# Mutating a minibinder against a glyoxalase-like protein

The starting design was a helical minibinder of 74 residues, modelled against a glyoxalase-like domain-containing protein from Actinomycetes.

Target sequence: MGIRYQVVIDTPDPNELARFWAQALGYEVENHTPLLHRMMDSGEIAADRVVRDGDRLYWLDFSAIREPQAPVDETTGIANGDRIVFQLVPEPKTAKNRLHLDVEVGPERRATEVIRLETLGATRLYDGDLGGEWTTMADPHGNEFCVQ

Starting binder: GELDAEDYESDEEFAEAVREKIKEIQKGLKDPEKRREAFEEGLEFANRLESKYPKYKDIAEALRRLALKFPPNQ

Predicted structure:
Amino acid sequence: MGIRYQVVIDTPDPNELARFWAQALGYEVENHTPLLHRMMDSGEIAADRVVRDGDRLYWLDFSAIREPQAPVDETTGIANGDRIVFQLVPEPKTAKNRLHLDVEVGPERRATEVIRLETLGATRLYDGDLGGEWTTMADPHGNEFCVQ
Amino acid sequence: GELDAEDYESDEEFAEAVREKIKEIQKGLKDPEKRREAFEEGLEFANRLESKYPKYKDIAEALRRLALKFPPNQ
């Protein structure tokens, strides 16, 4: 039996980066409003660690995205499926990441997907040298990823 | 002017022209003096991309989201 794992991306602004990646991957930002209401009511989280946007509450310190079809625990808003978590860190990125995501769209869609991702806030860095089948990009916070 | 795929020798050259027009719109959106014109141009170009070029539907949606980050009344 293998051990499960989860991807976490450190960022100075979890909510901003989660919105980018949700749009990039066709994922949804998890809505933890029910959980946050209960934690504020119980005193488990201070109000200054919660961000309000309309009728929704968001963590200051975290965000997460999920596949649109993933089952969601209605009492928390947390998905039971593939998800990416974004965690607040204070320091900016200073060096190339040693891990990255491959965004797999296929060779026929790669060029238009790169344009779409740039329009969403990513930066095109360079194309691959080994057959020309990927484009390396940076997300809005400088994290490298590949479109293939 | 209006971008038209017929004016380009290849799909790749047309895609690059679309990319460059989006960059010009984005530049205008970030300039408060040009924002209203760029906002209107962005929505118009997105509508044209979606209606005339099915391959560009998702880019059109991304362009609308970009423009909405810079509303002209803000």

The binder sat mainly on the target helix that includes T112 through L120. From binder helix 1, R19 reached target I115 and E118, and I22 met T119. Binder loop residues K55 and Y56 lay against target T112. Binder helix 3 set I59, A62 and L66 along the target helix and extended R65 to target Q23.

All structures and outcomes here were computed rather than measured, with each mutation's effect inferred from the predicted interface. Mutations always refer to binder residues.

## 1. R65Q

Binder R65, in helix 3, rested against target Q23. R65Q was predicted to bind far more tightly than the starting design and became the best design so far.

The glutamine only grazed Q23, while binder R19 gained contact with target R124. Less contact at position 65 thus accompanied a better result, perhaps because a long, charged side chain was a burden there.

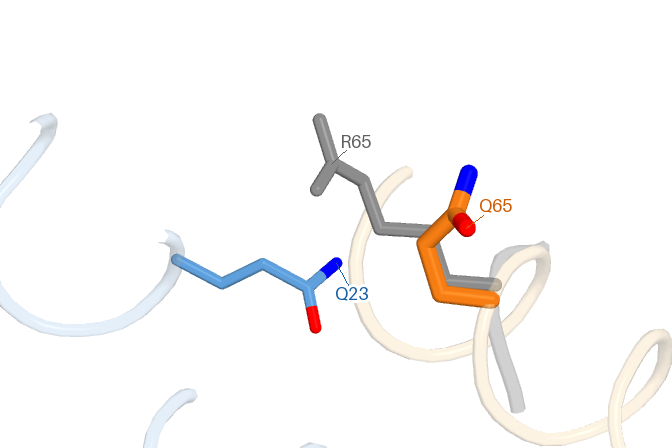
R65Q beside target Q23, with the old side chain in gray, the new one in orange and the target residue in blue. In every panel, a dashed line is a polar contact in that particular model; the text follows the consensus of the predictions, so the two can differ.

## 2. K23L

Binder K23, in helix 1, had no lasting contact with the target. Once K23L was made, the predicted interaction strengthened, and the mutation was kept.

Leucine did not engage the target either, and binder R19 lost its packing against target R124. The contacts do not explain the gain, though leucine may have steadied helix 1.

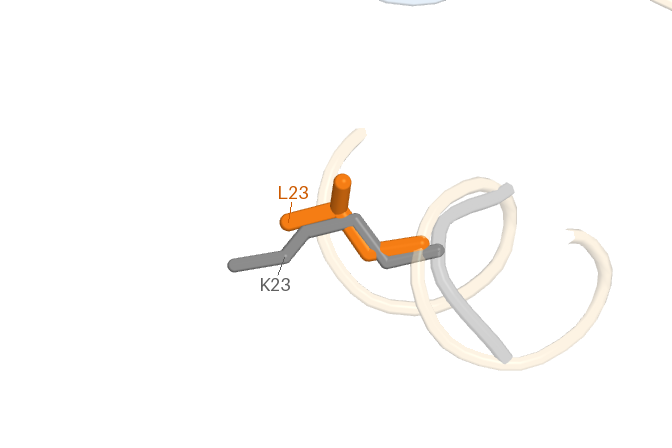
K23L, with no target residue near enough to show.

## 3. I59V

Binder I59, in helix 3, nestled among target T112, I115 and R116. With I59V, the binder was predicted to hold the target more firmly, so the mutation joined R65Q and K23L.

Valine kept the same partners. Elsewhere, binder E16 formed a salt bridge with target R124, and binder R19 touched R124 again. Valine is branched and nonpolar like isoleucine but one carbon smaller, which may have let the helices settle more comfortably.

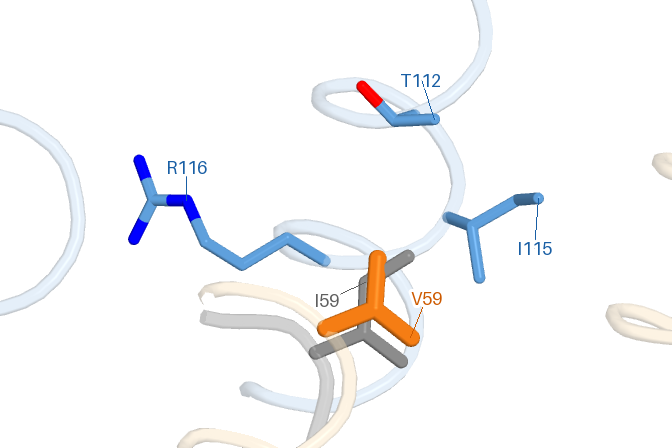
I59V among target T112, I115 and R116.

## 4. S51A

Binder S51, in helix 2, made no consistent contact with the target. Of the best design so far and the S51A variant, neither was clearly the better predicted binder, so serine stayed.

Alanine also found no partner, which probably explains why losing the hydroxyl mattered little.

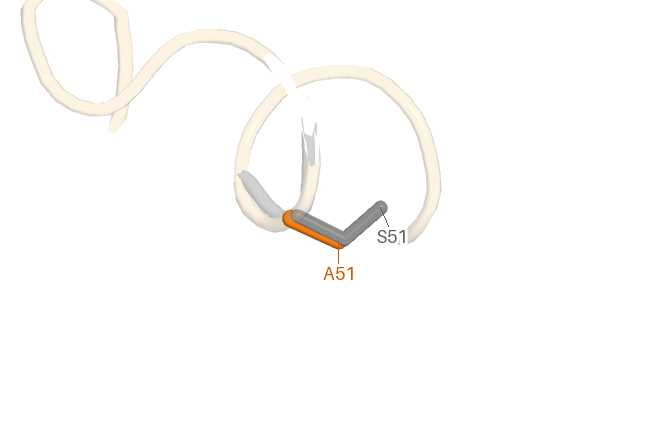
S51A, with no target residue within drawing range.

## 5. V59Q

Binder V59 lay against target T112, I115 and R116. V59Q was predicted to bind far more loosely than the best design so far and was dropped.

The variant could not be placed reliably on the target. A longer, polar side chain probably fitted poorly where valine had offered a compact nonpolar surface.

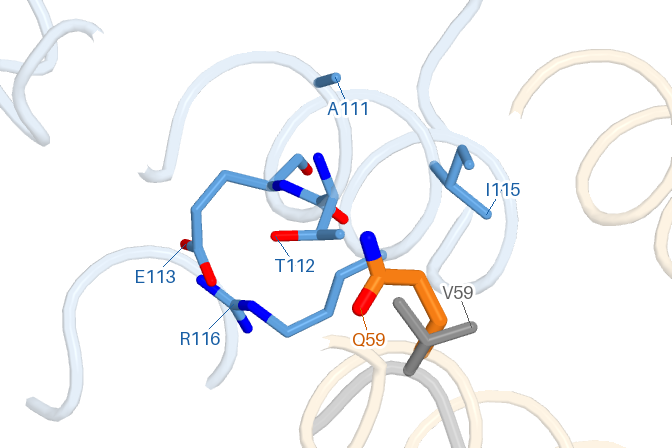
V59Q laid onto the earlier design's pose, near target T112, I115 and R116.

## 6. R19Q

Binder R19, in helix 1, touched target I115, E118 and the similarly charged R124, forming a salt bridge with E118. Once R19Q was made, the modelled interaction was greatly undermined, and arginine was retained.

Glutamine still met I115 and hydrogen-bonded to E118 and R124, but the bridge to E118 was gone, as was the one between binder E16 and target R124. Neutral hydrogen bonds apparently could not replace those charge pairs.

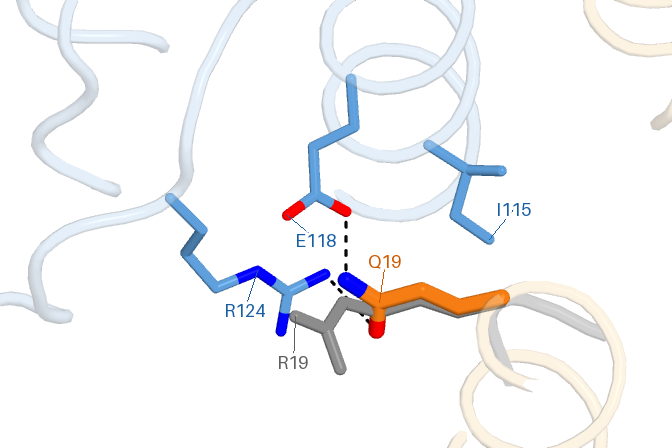
R19Q with target I115, E118 and R124.

## 7. R19D

Binder R19 paired its positive charge with target E118 while lying against I115 and R124. With R19D, the binder was expected to hold the target far less firmly, and the mutation was discarded.

Aspartate touched I115 and formed a salt bridge with R124, but it put negative charge beside E118, and binder E16 lost its own bridge to R124. The likely net effect was to swap partners at R124 while turning attraction to E118 into repulsion.

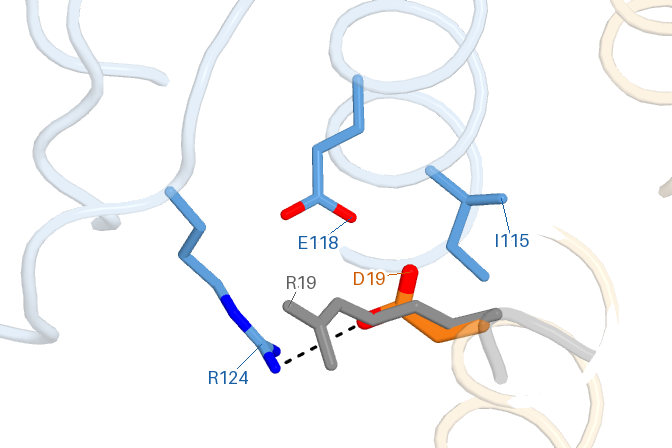
R19D with target I115, E118 and R124.

## 8. L63R

Binder L63, in helix 3, only brushed target T119. Of the best design so far and the L63R variant, the former was by far the better predicted binder and was kept.

No dependable binding arrangement emerged for the variant. Leucine may support the binder's own packing just beneath the interface, a role that would ill suit a long, charged arginine.

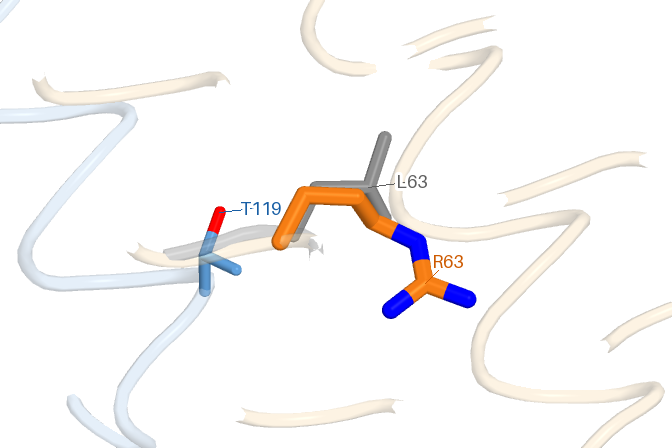
L63R near target T119.

## 9. Y56N

Binder Y56, in the loop before helix 3, leaned on target T112. Y56N was predicted to bind much more loosely than the best design so far and was set aside.

The variant's position on the target was uncertain. Small, polar asparagine probably could not replace the broad surface of the tyrosine ring.

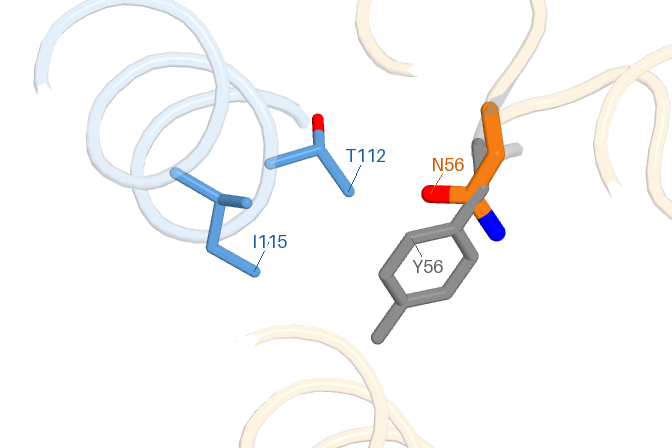
Y56N near target T112 and I115.

## 10. R19I

Binder R19 offered both packing against target I115 and R124 and a salt bridge to E118. Once R19I was made, the predicted interaction weakened sharply, so arginine remained.

The modelled complex was too uncertain to read contacts from. Isoleucine has neither arginine's reach nor its charge, which suggests that nonpolar bulk alone was insufficient here.

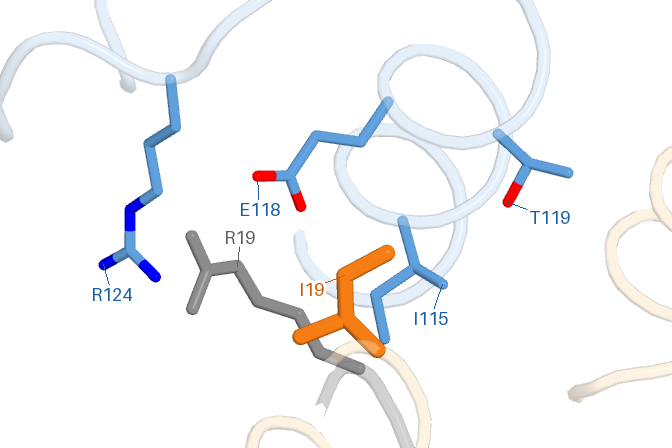
R19I with target I115, E118, T119 and R124.

## 11. A62N

Binder A62, in helix 3, sat against target T119 and L120. With A62N, the binder was predicted to grip the target far less firmly, and the mutation was not kept.

Asparagine touched T119 and hydrogen-bonded to it, but lost L120. Binder I22 and K55 lost contact with target T119 and T112, respectively, while binder D58 left the vicinity of target E113 and met R116. The larger side chain seems to have shifted the interface at a cost that the hydrogen bond could not repay.

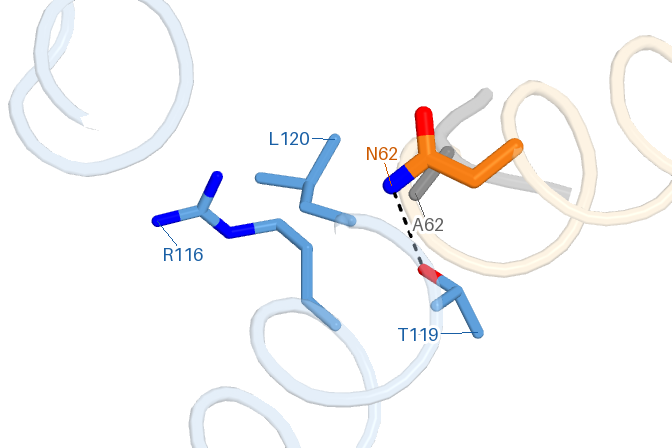
A62N beside target R116, T119 and L120.

## 12. R48E

Binder R48, in helix 2, had no regular partner on the target. Between the best design so far and the R48E variant, the prediction favored neither, and arginine stayed.

Glutamate likewise made no lasting contact. The position was probably too far from the target for a charge reversal to matter.

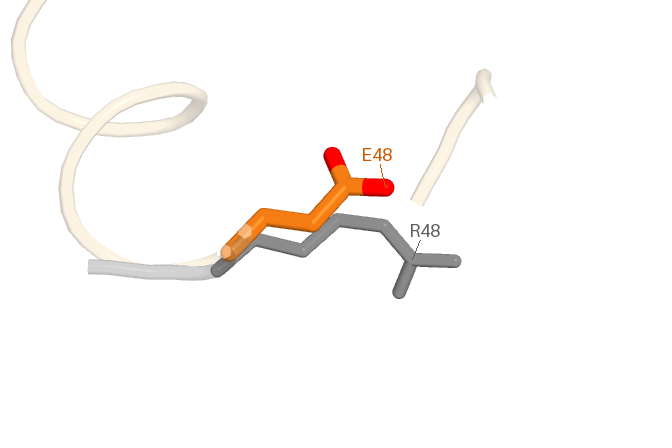
R48E, with no target residue close enough to draw.

## 13. A62K

Binder A62 presented its methyl group to target T119 and L120. A62K was predicted to bind far more weakly than the best design so far and was rejected.

The variant had no convincing placement on the target. Together with A62N, this suggests that there was little room for a larger side chain, whether neutral or charged.

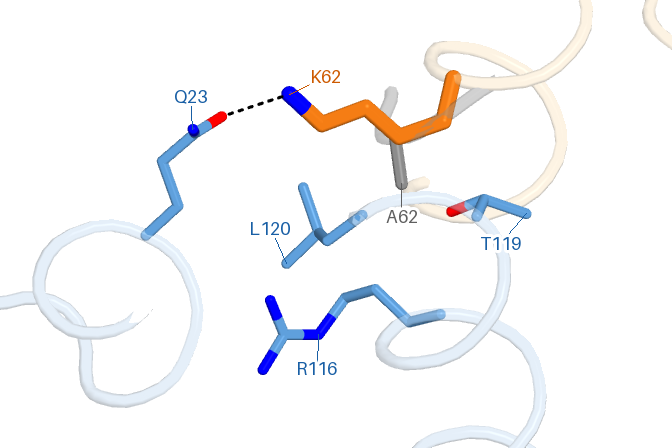
A62K with target Q23, R116, T119 and L120.

## 14. Y56L

Binder Y56 contacted target T112 alongside binder K55. Once Y56L was made, the computed interaction was much weaker, and tyrosine was retained.

Leucine still reached T112, but K55 no longer did. Since both polar and nonpolar replacements fared badly, tyrosine's shape may have helped to position the loop.

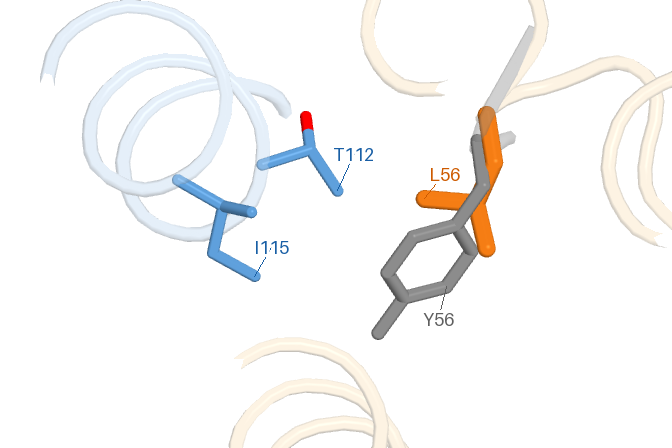
Y56L near target T112 and I115.

## 15. V59K

Binder V59 occupied the patch formed by target T112, I115 and R116. With V59K, the binder was expected to hold the target much less firmly, so valine stayed.

No trustworthy pose was found. Like glutamine, lysine probably brought too much length and polarity, and its charge may also have been repelled by R116.

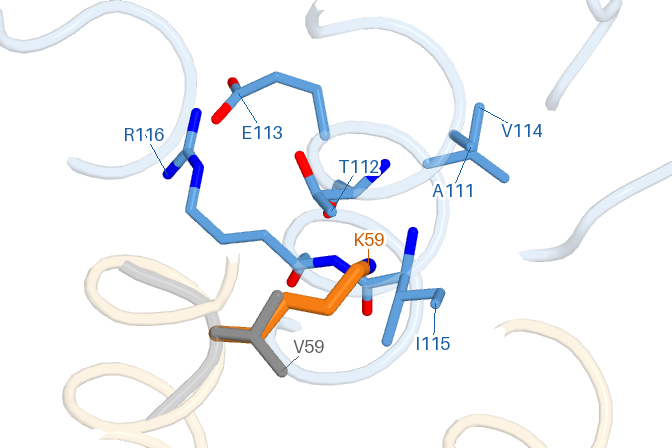
V59K laid onto the earlier design's pose, near target T112, E113, I115 and R116.

## 16. K69H

Binder K69, in helix 3, made only glancing contact with target L120. Of the best design so far and the K69H variant, the former was the better predicted binder and was kept.

Histidine had no consistent contact with the target. It may have lacked lysine's reach, although so faint a contact is a thin explanation.

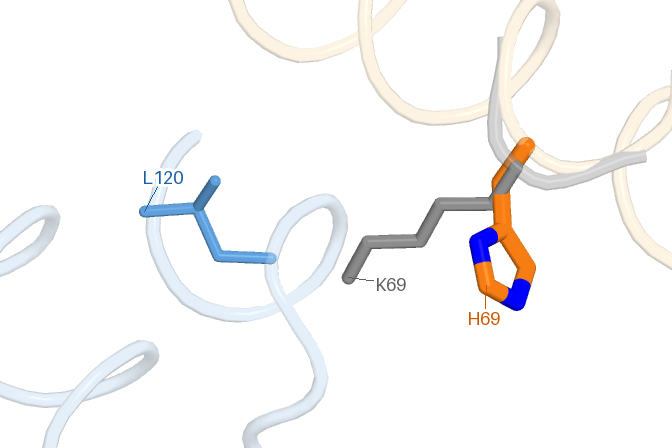
K69H near target L120.

## 17. Q65H

Binder Q65 lightly touched target Q23. Q65H was predicted to bind far more loosely than the best design so far and was dropped.

Histidine pressed against Q23 and hydrogen-bonded to it, so the contacts alone do not explain the loss. Both arginine and histidine engaged Q23 more than glutamine did, hinting that bulk against this residue was unhelpful.

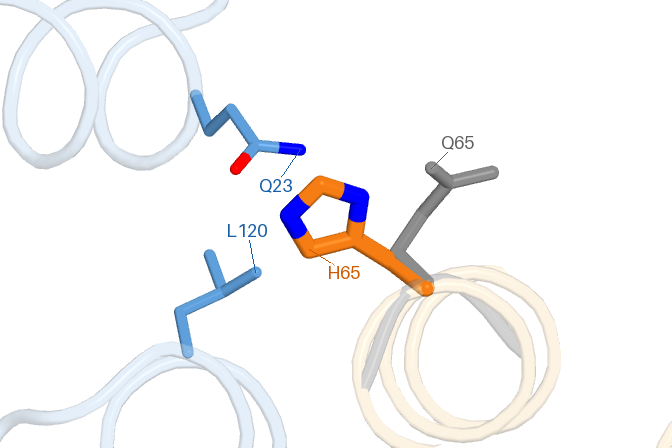
Q65H beside target Q23 and L120.

## The final design

The best design overall was R65Q+K23L+I59V. It had a confidently modelled interface and was predicted to bind far better than the starting design.

Final binder: GELDAEDYESDEEFAEAVREKILEIQKGLKDPEKRREAFEEGLEFANRLESKYPKYKDVAEALRQLALKFPPNQ

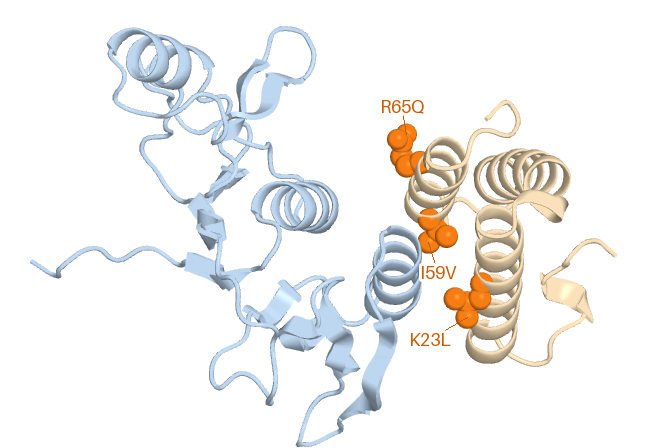
The whole final complex, with the target in pale blue, the binder in pale orange and the side chains changed by R65Q+K23L+I59V as orange spheres.

## What this target wants from a binder

The predictions favored a close, mostly nonpolar fit along the target helix from T112 to L120. That meant compact valine at binder position 59, small alanine at 62 and tyrosine at 56, with binder I22 and L66 against target T119 and binder K55 against T112. They also favored complementary charges, with binder R19 facing target E118 and binder E16 facing target R124.

Around this core, the preferred binder residues were leucine at 23 and 63, glutamine at 65 and lysine at 69. Positions 48 and 51 tolerated the one substitution tried at each.

The predictions argued against larger polar or charged side chains at binder positions 59, 62 and 63, against giving up R19 or Y56, and against arginine or histidine at 65. New hydrogen bonds at 19, 62 and 65 all came with much weaker predicted binding, so an added bond should be weighed against the packing and charge pairs it may disturb.